A glutamate on an exposed helix sits at the middle of the site addressed here, on a SPOR domain-containing protein from Desulfobacteria. The binder is a nanobody (VHH). All structures and changes in binding are computed, not measured.

Target: MKIPCNHDKNLNNILQKRTNYYALIRGPSYGSLDFVDREEIRTAIREKLESHGIRFQEYTWVWDEDDRCLLLVGTFENEEEANQCIKRYESMGFKTCIKTSLSGSANI

Starting binder: QVQLQESGGGLVQPGGSLRLSCTASESISKFLIIGWYRQISGKERELVARIANSLRRIDYSDSVKGRFTITRDNTKNTVYLQMNSLKRGDTAVYYCNARFMVDDELPDIWGQGTQVTVSS

Modelled complex:
């Protein structure tokens, strides 16, 4: 959050919601799954990414209102860029989505 | 559709042994988790033993640690539960369970169950 002093633009940024588009890989719902099941899901997604030559330095796992496992793969200010990002992952056989807000605890 | 078939149940005396088998209609190397649950009459189904493939982890319930051993044979698409030092309290229907990740779903597949009875 930027301070607005000699920065009327910064005050406007604080008062205006900026829309971010989060490109996400979709996994199963966590639901009533225990720790082992949840870790297996995350590990299986990482292994599928690695089989396509993709390794992140950090993995940001989030969930939605249905406790669905989601992996953040990109953040964009432009929806069309987010769409291009998810298309790459869909070509590898991942299910994807785009969200404008991340519910639950995120590794920001 | 993946199917699981249990076998090996039966009647055994206390202190005896049985080996349960669970054969899958597809490769078990694709499971996320495969294992055994049991339902003691009048109680909820409970975990006995499981293999978590990607984590390479085996879990046992406290009541069976040291007496039961879960193993798998990928070439036969089979998971085994070796049950030693059986007690009357082990009497239950034993179910094989597997979980696969299919896209963004995690279907829960159960066998029909096999009865184990520990009685003199």
């Amino acid at each position: 959050m930027k301070i607005p002093c000699n920065h009327d633009k910064n005050l406007n940024n604080i008062l205006q919601k900026r829309t971010n588009y989060y490109a996400l890989i979709r996994g199963p719902s966590y639901g009533s799954l225990d720790f082992v099941d949840r870790e297996e899901i995350r590990t299986a997604i990482r292994e599928k990414l690695e089989s396509h030559g993709i390794r992140f330095q950090e993995y940001t796992w989030v969930w939605d209102e249905d406790d669905r496992c989601l992996l953040l793969v990109g953040t964009f200010e432009n929806e069309e860029e987010a769409n291009q990002c998810i298309k790459r992952y869909e070509s590898m056989g991942f299910k994807t989505c785009i969200k404008t807000s991340l519910s639950g605890s995120a590794n920001i | 559709q993946v199917q699981l078939q249990e076998s090996g149940g039966g009647l055994v005396q206390p202190g005896g042994s049985l080996r349960l088998s669970c054969t899958a209609s597809e490769s078990i190397s694709k499971f996320l988790i495969i294992g055994w649950y049991r339902q003691i009459s009048g109680k909820e189904r409970e975990l006995v033993a499981r293999i978590a493939n990607s984590l390479r982890r085996i879990d046992y319930s406290d009541s069976v640690k040291g007496r039961f051993t879960i193993t798998r044979d990928n070439t036969k698409n089979t998971v085994y539960l070796q049950m030693n030092s059986l007690k009357r309290g082990d009497t239950a229907v034993y179910y094989c369970n597997a979980r696969f990740m299919v896209d963004d779903e995690l279907p829960d597949i159960w066998g029909q169950g096999t009865q184990v009875t520990v009685s003199s």

Numbering is sequential along each chain, not by an antibody scheme. Initially, the binder's CDR1 and CDR2 surround that glutamate, target E40, while CDR3 reaches target P28, R26 and R68. Every mutation is in the binder and is made on the parent, the best design so far.

The A52->L/S54->A mutant is predicted to outperform the starting binder. In CDR2, L52 keeps alanine's contact with target E40 and extends to V36. A54 gives up serine's hydrogen bonds to target E40 and E47, but retains the backbone bond to E40 and adds A44 to its T43 contact. Binder R56 gains a salt bridge to target E47. Better nonpolar coverage of the helix plausibly helps, and this mutant becomes the parent.

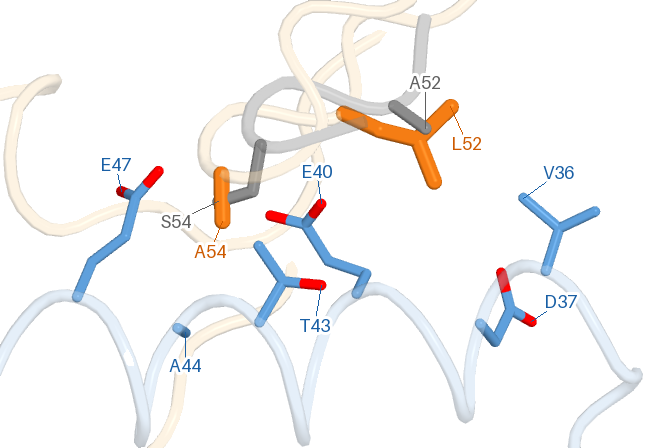
A52->L and S54->A near target V36, E40, T43 and A44, with old side chains gray, new ones orange and target residues blue. In every panel, a dashed line is a polar contact in that particular model; the text counts only contacts that most of the models share.

For L32->F/L106->F, the prediction is far worse than for the parent. F32 in CDR1 adds target A44 to its E40 contact, while F106 in CDR3 keeps target P28 and I41 but loses L33. Binder M101 also leaves target I45. The rings may be too bulky, and neither is kept.

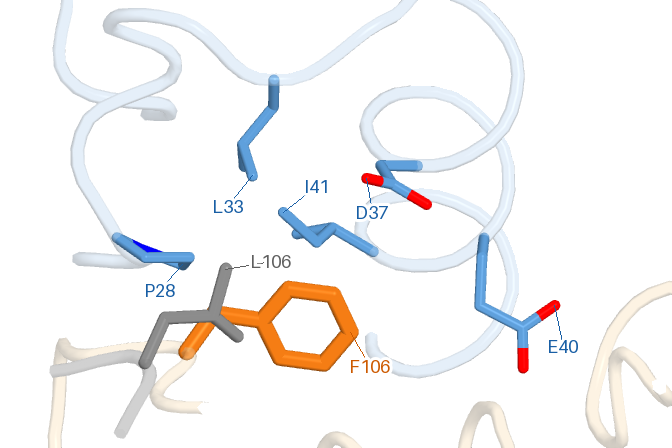
L106->F near target P28, L33 and I41.

With K30->S/L32->N/D103->G, the binder is expected to bind more strongly. Position 30 has no stable contact either way, N32 shifts from target E40 to I41, and G103 only grazes target K95, which aspartate touched. Binder I33, R50 and M101 gain contacts with target E40, V36 and I41, respectively. Smaller side chains may let these neighbors settle, though no mutation is isolated. This mutant becomes the parent.

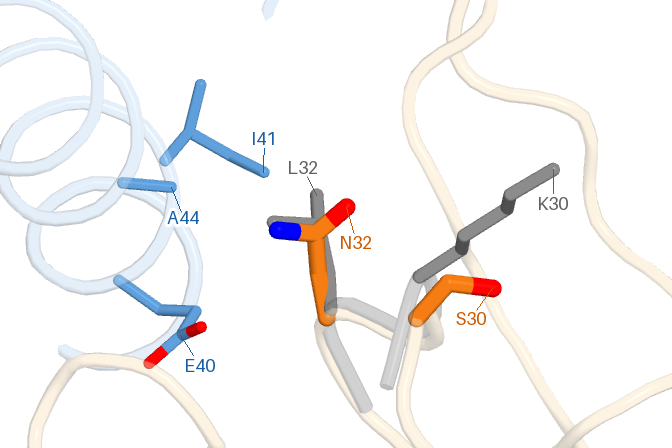
L32->N and K30->S, with target E40, I41 and A44.

The L52->M/R99->H mutant loses predicted affinity. M52 still lies against target V36 and E40, and H99 in CDR3 still touches target L33. Apart from binder R50 leaving target V36, the contacts offer little explanation. The parent stands.

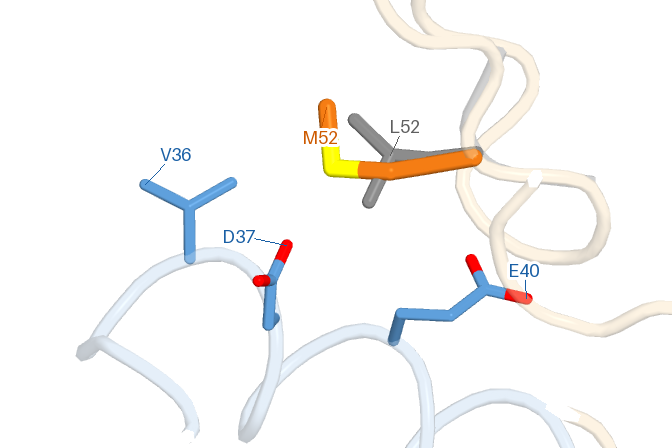
L52->M near target V36 and E40.

The N32->L/R99->K/D108->N mutant is modelled to engage the target about as strongly as the parent. L32 adds target E40, K99 gains a salt bridge to target D37, and position 108 stays off the interface. Binder M101 loses target I41, perhaps offsetting these gains. The mutations are not retained.

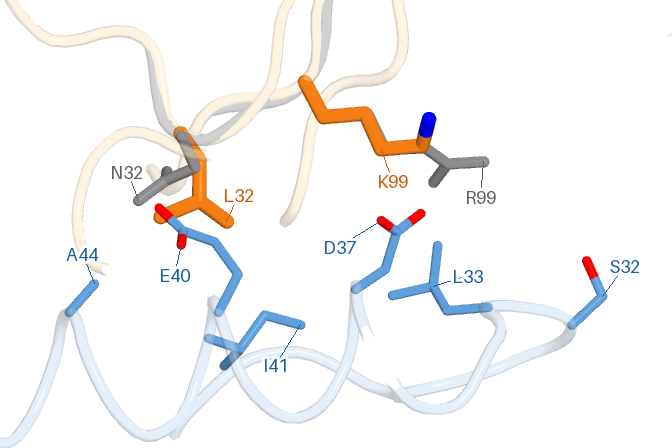
N32->L and R99->K near target L33, D37, E40 and I41.

The N53->K/L106->V mutant should bind about as the parent does. Position 53 hydrogen-bonds to target E40 through the backbone, which lysine can do equally well. The shorter V106 keeps target P28 but loses L33 and I41, while binder R99 and M101 pick up target D37 and A44. The parent is unchanged.

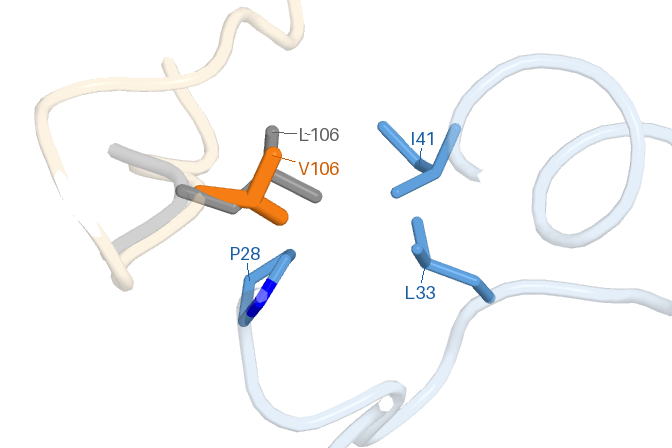
L106->V near target P28, L33 and I41.

The binder carrying N32->L/R99->K/P107->E roughly matches the parent in predicted binding. L32 only brushes the target helix, K99 preserves the contact with target L33, and position 107 makes no lasting contact. Binder M101 loses target I41 and I45 without evident cost, which the contacts do not explain. Nothing is carried forward.

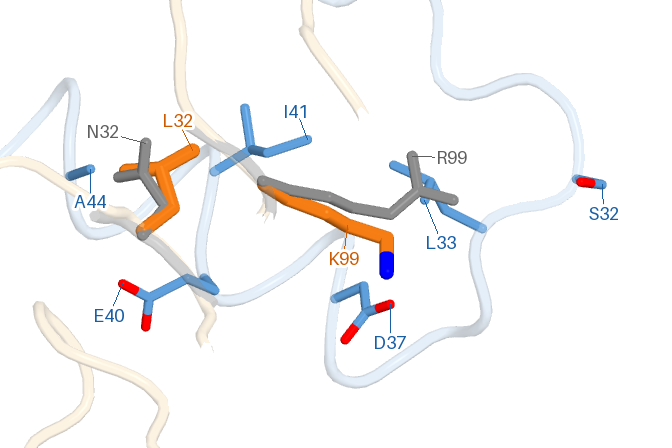
N32->L and R99->K, with target L33, E40, I41 and A44.

For N32->L/A54->G, the computed result is worse, and the parent stays. L32 spreads over target E40, I41 and A44. G54 keeps the backbone bond to target E40 but loses T43 and A44, and binder L55 also leaves T43. Since N32->L appeared in two neutral mutants, the missing alanine methyl is the likelier cause.

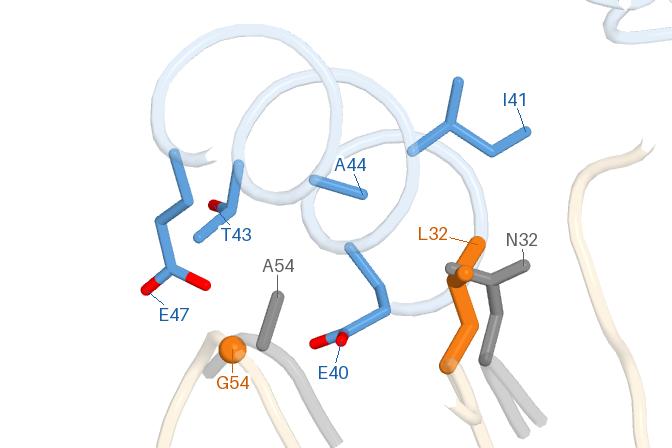
A54->G and N32->L near target E40, I41, T43 and A44.

With N32->Y/I33->G, the binder is expected to bind less strongly. Y32 covers target E40, I41 and A44, but G33 abandons isoleucine's contacts with target D37 and E40. Binder M101 also loses target I41 and I45. The ring apparently cannot make up for a gap beside the helix, and both mutations are dropped.

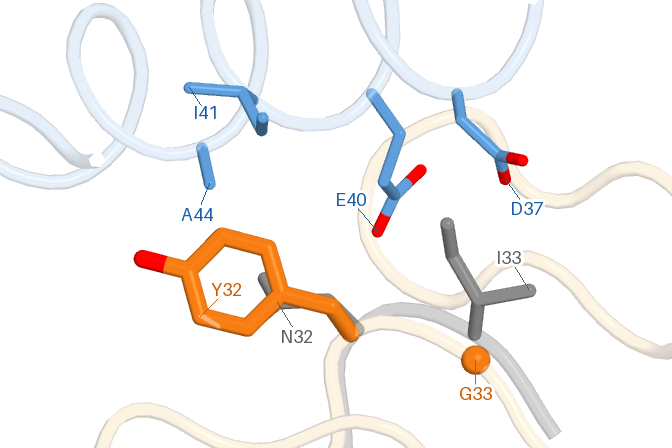
N32->Y and I33->G near target D37, E40 and I41.

The R57->Y/M101->I/L106->N mutant loses predicted affinity and is set aside. Y57 preserves the contact with target V36. In CDR3, the branched I101 no longer reaches target I45, and the polar N106 keeps P28 but loses L33 and I41. Thinner coverage of this hydrophobic patch is a plausible cause.

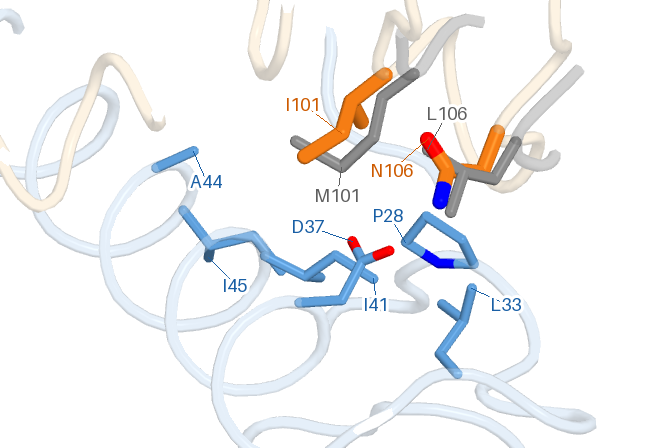
M101->I and L106->N near target P28, L33, I41 and I45.

The L55->D/R57->L mutant is modelled to engage the target far less strongly than the parent. Binder L55 lay against target E39, E40 and T43, with a backbone bond to E40; D55 loses all of this, and L57 loses target V36. The salt bridge from binder R56 to target E47 also disappears. Aspartate is probably repelled by the glutamates. The parent is retained.

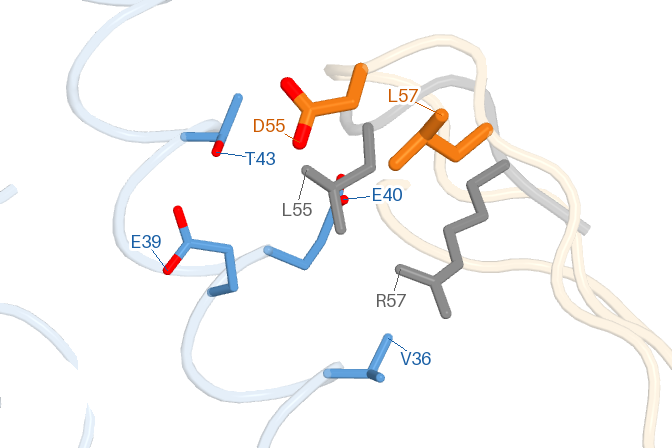
L55->D and R57->L, with target V36, E39, E40 and T43.

The I33->H/L52->N/L106->F mutant should bind far less avidly and is discarded. H33 and N52 each hydrogen-bond to target E40, but give up D37 and V36, respectively, and binder N53 loses its backbone bond to E40. F106 adds target D37. The new polar bonds may not repay the lost nonpolar contact, though the phenylalanine could also contribute.

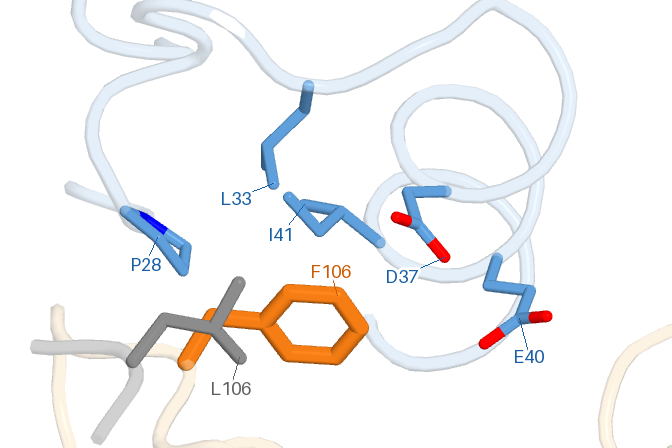
L106->F near target P28, L33, D37 and I41.

The binder carrying L55->R/L106->F falls far short of the parent in predicted binding. R55 forms a salt bridge with target E39 but loses T43, and the backbone bonds from binder positions 53 and 55 to target E40 vanish. F106 again adds target D37. Charge pairing seems a poor substitute for leucine's fit, although the two mutations cannot be separated. Neither is kept.

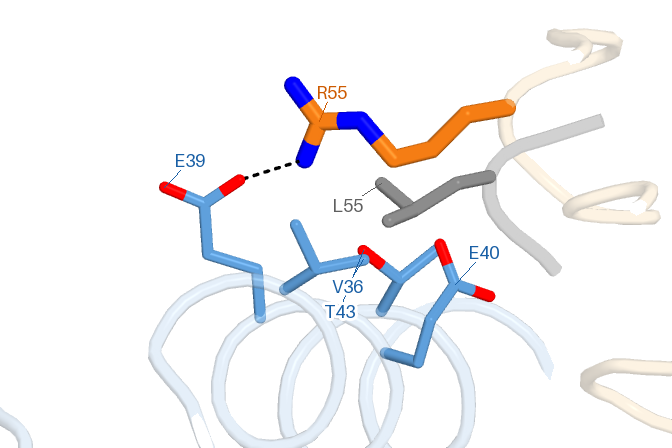
L55->R near target E39, E40 and T43.

For R50->E/D59->F, the prediction is about equivalent to the parent. In CDR2, E50 replaces salt bridges to target D34 and D37 with like-charge proximity, while F59 settles against target V36, which aspartate only skimmed. Either the exposed salt bridges contribute little or the ring compensates. The parent remains.

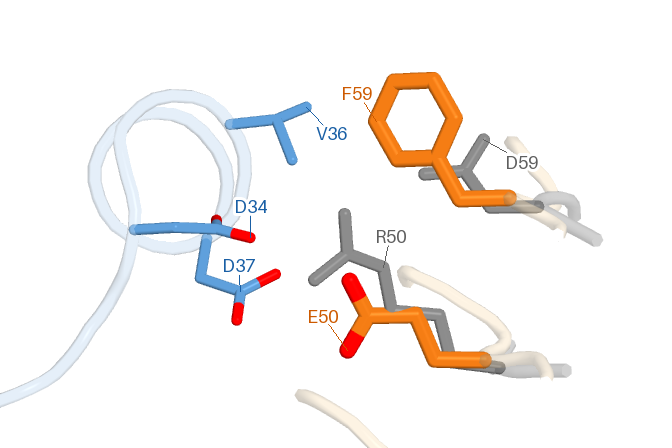
R50->E and D59->F near target D34, V36 and D37.

With R99->M/M101->E, the binder is expected to bind much less strongly. M99 keeps target L33, but E101 loses target I41 and I45 and scarcely reaches P28. Because M101 lost those isoleucines in a neutral mutant too, the cost may lie in bringing a charge to this hydrophobic patch. The mutant is not retained.

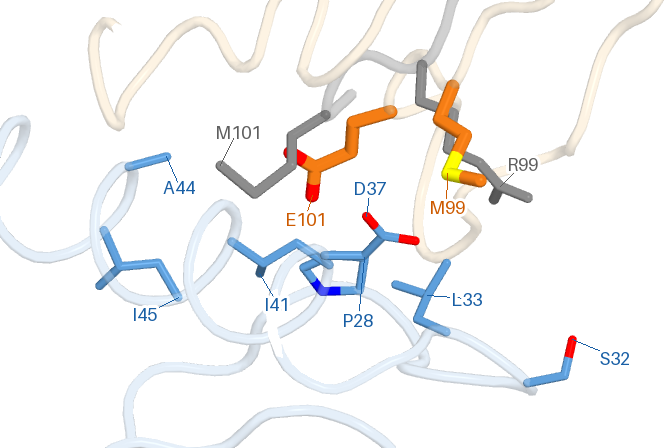
M101->E and R99->M, with target P28, L33, I41 and I45.

The L55->G/R57->Y mutant suffers a large loss of predicted affinity and is not adopted. Neither new residue holds a contact, and binder A54 loses target T43 and its backbone bond to E40. Y57 reached target V36 when L55 was present, suggesting that the leucine anchors this loop.

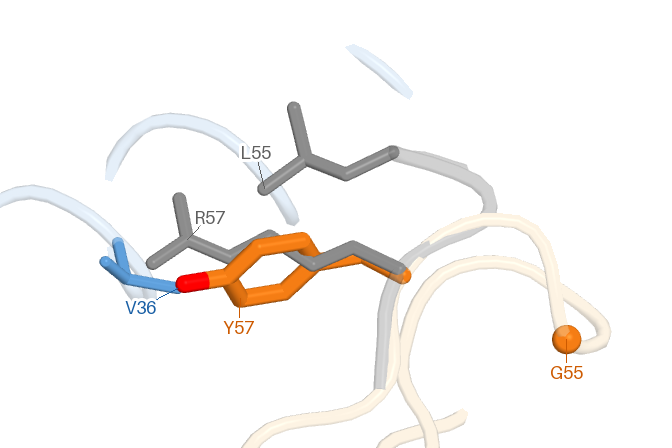
L55->G and R57->Y near target V36, with the old binder laid onto the new pose.

The best design overall is the third mutant, which carries K30->S/L32->N/A52->L/S54->A/D103->G. It is predicted to bind far better than the starting binder, with a confidently modelled interface.

Final binder: QVQLQESGGGLVQPGGSLRLSCTASESISSFNIIGWYRQISGKERELVARILNALRRIDYSDSVKGRFTITRDNTKNTVYLQMNSLKRGDTAVYYCNARFMVGDELPDIWGQGTQVTVSS

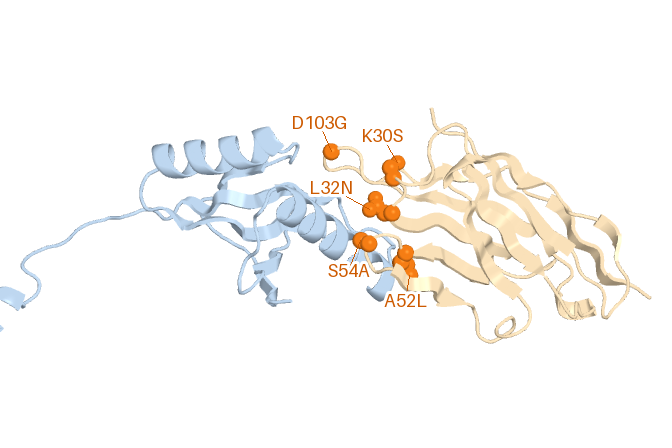
The final complex, with the target pale blue, the binder pale orange and side chains that differ from the start as orange spheres.

The predictions favor a binder that hydrogen-bonds to target E40 through the backbone of positions 53 to 55 and surrounds it with aliphatic side chains: isoleucine at 33, leucine at 52 and 55, and alanine at 54. In CDR3, they favor methionine at 101 and leucine, or possibly valine, at 106, over the hydrophobic patch around target P28 and I41. The final design also pairs binder D104 with target R26 and R68, and binder R56 with target E47, though neither binder residue was varied. Binder positions 50 and 53 appear tolerant, as do asparagine or leucine at 32 and arginine or lysine at 99.

The changes to avoid, each inferred from combined mutations, are glycine at binder positions 33, 54 or 55, a charge at 55 or 101, polar replacements at 33 and 52, and aromatic rings at 32 or 106. On this acidic helix, the predictions favor close nonpolar fit over added salt bridges and side-chain hydrogen bonds.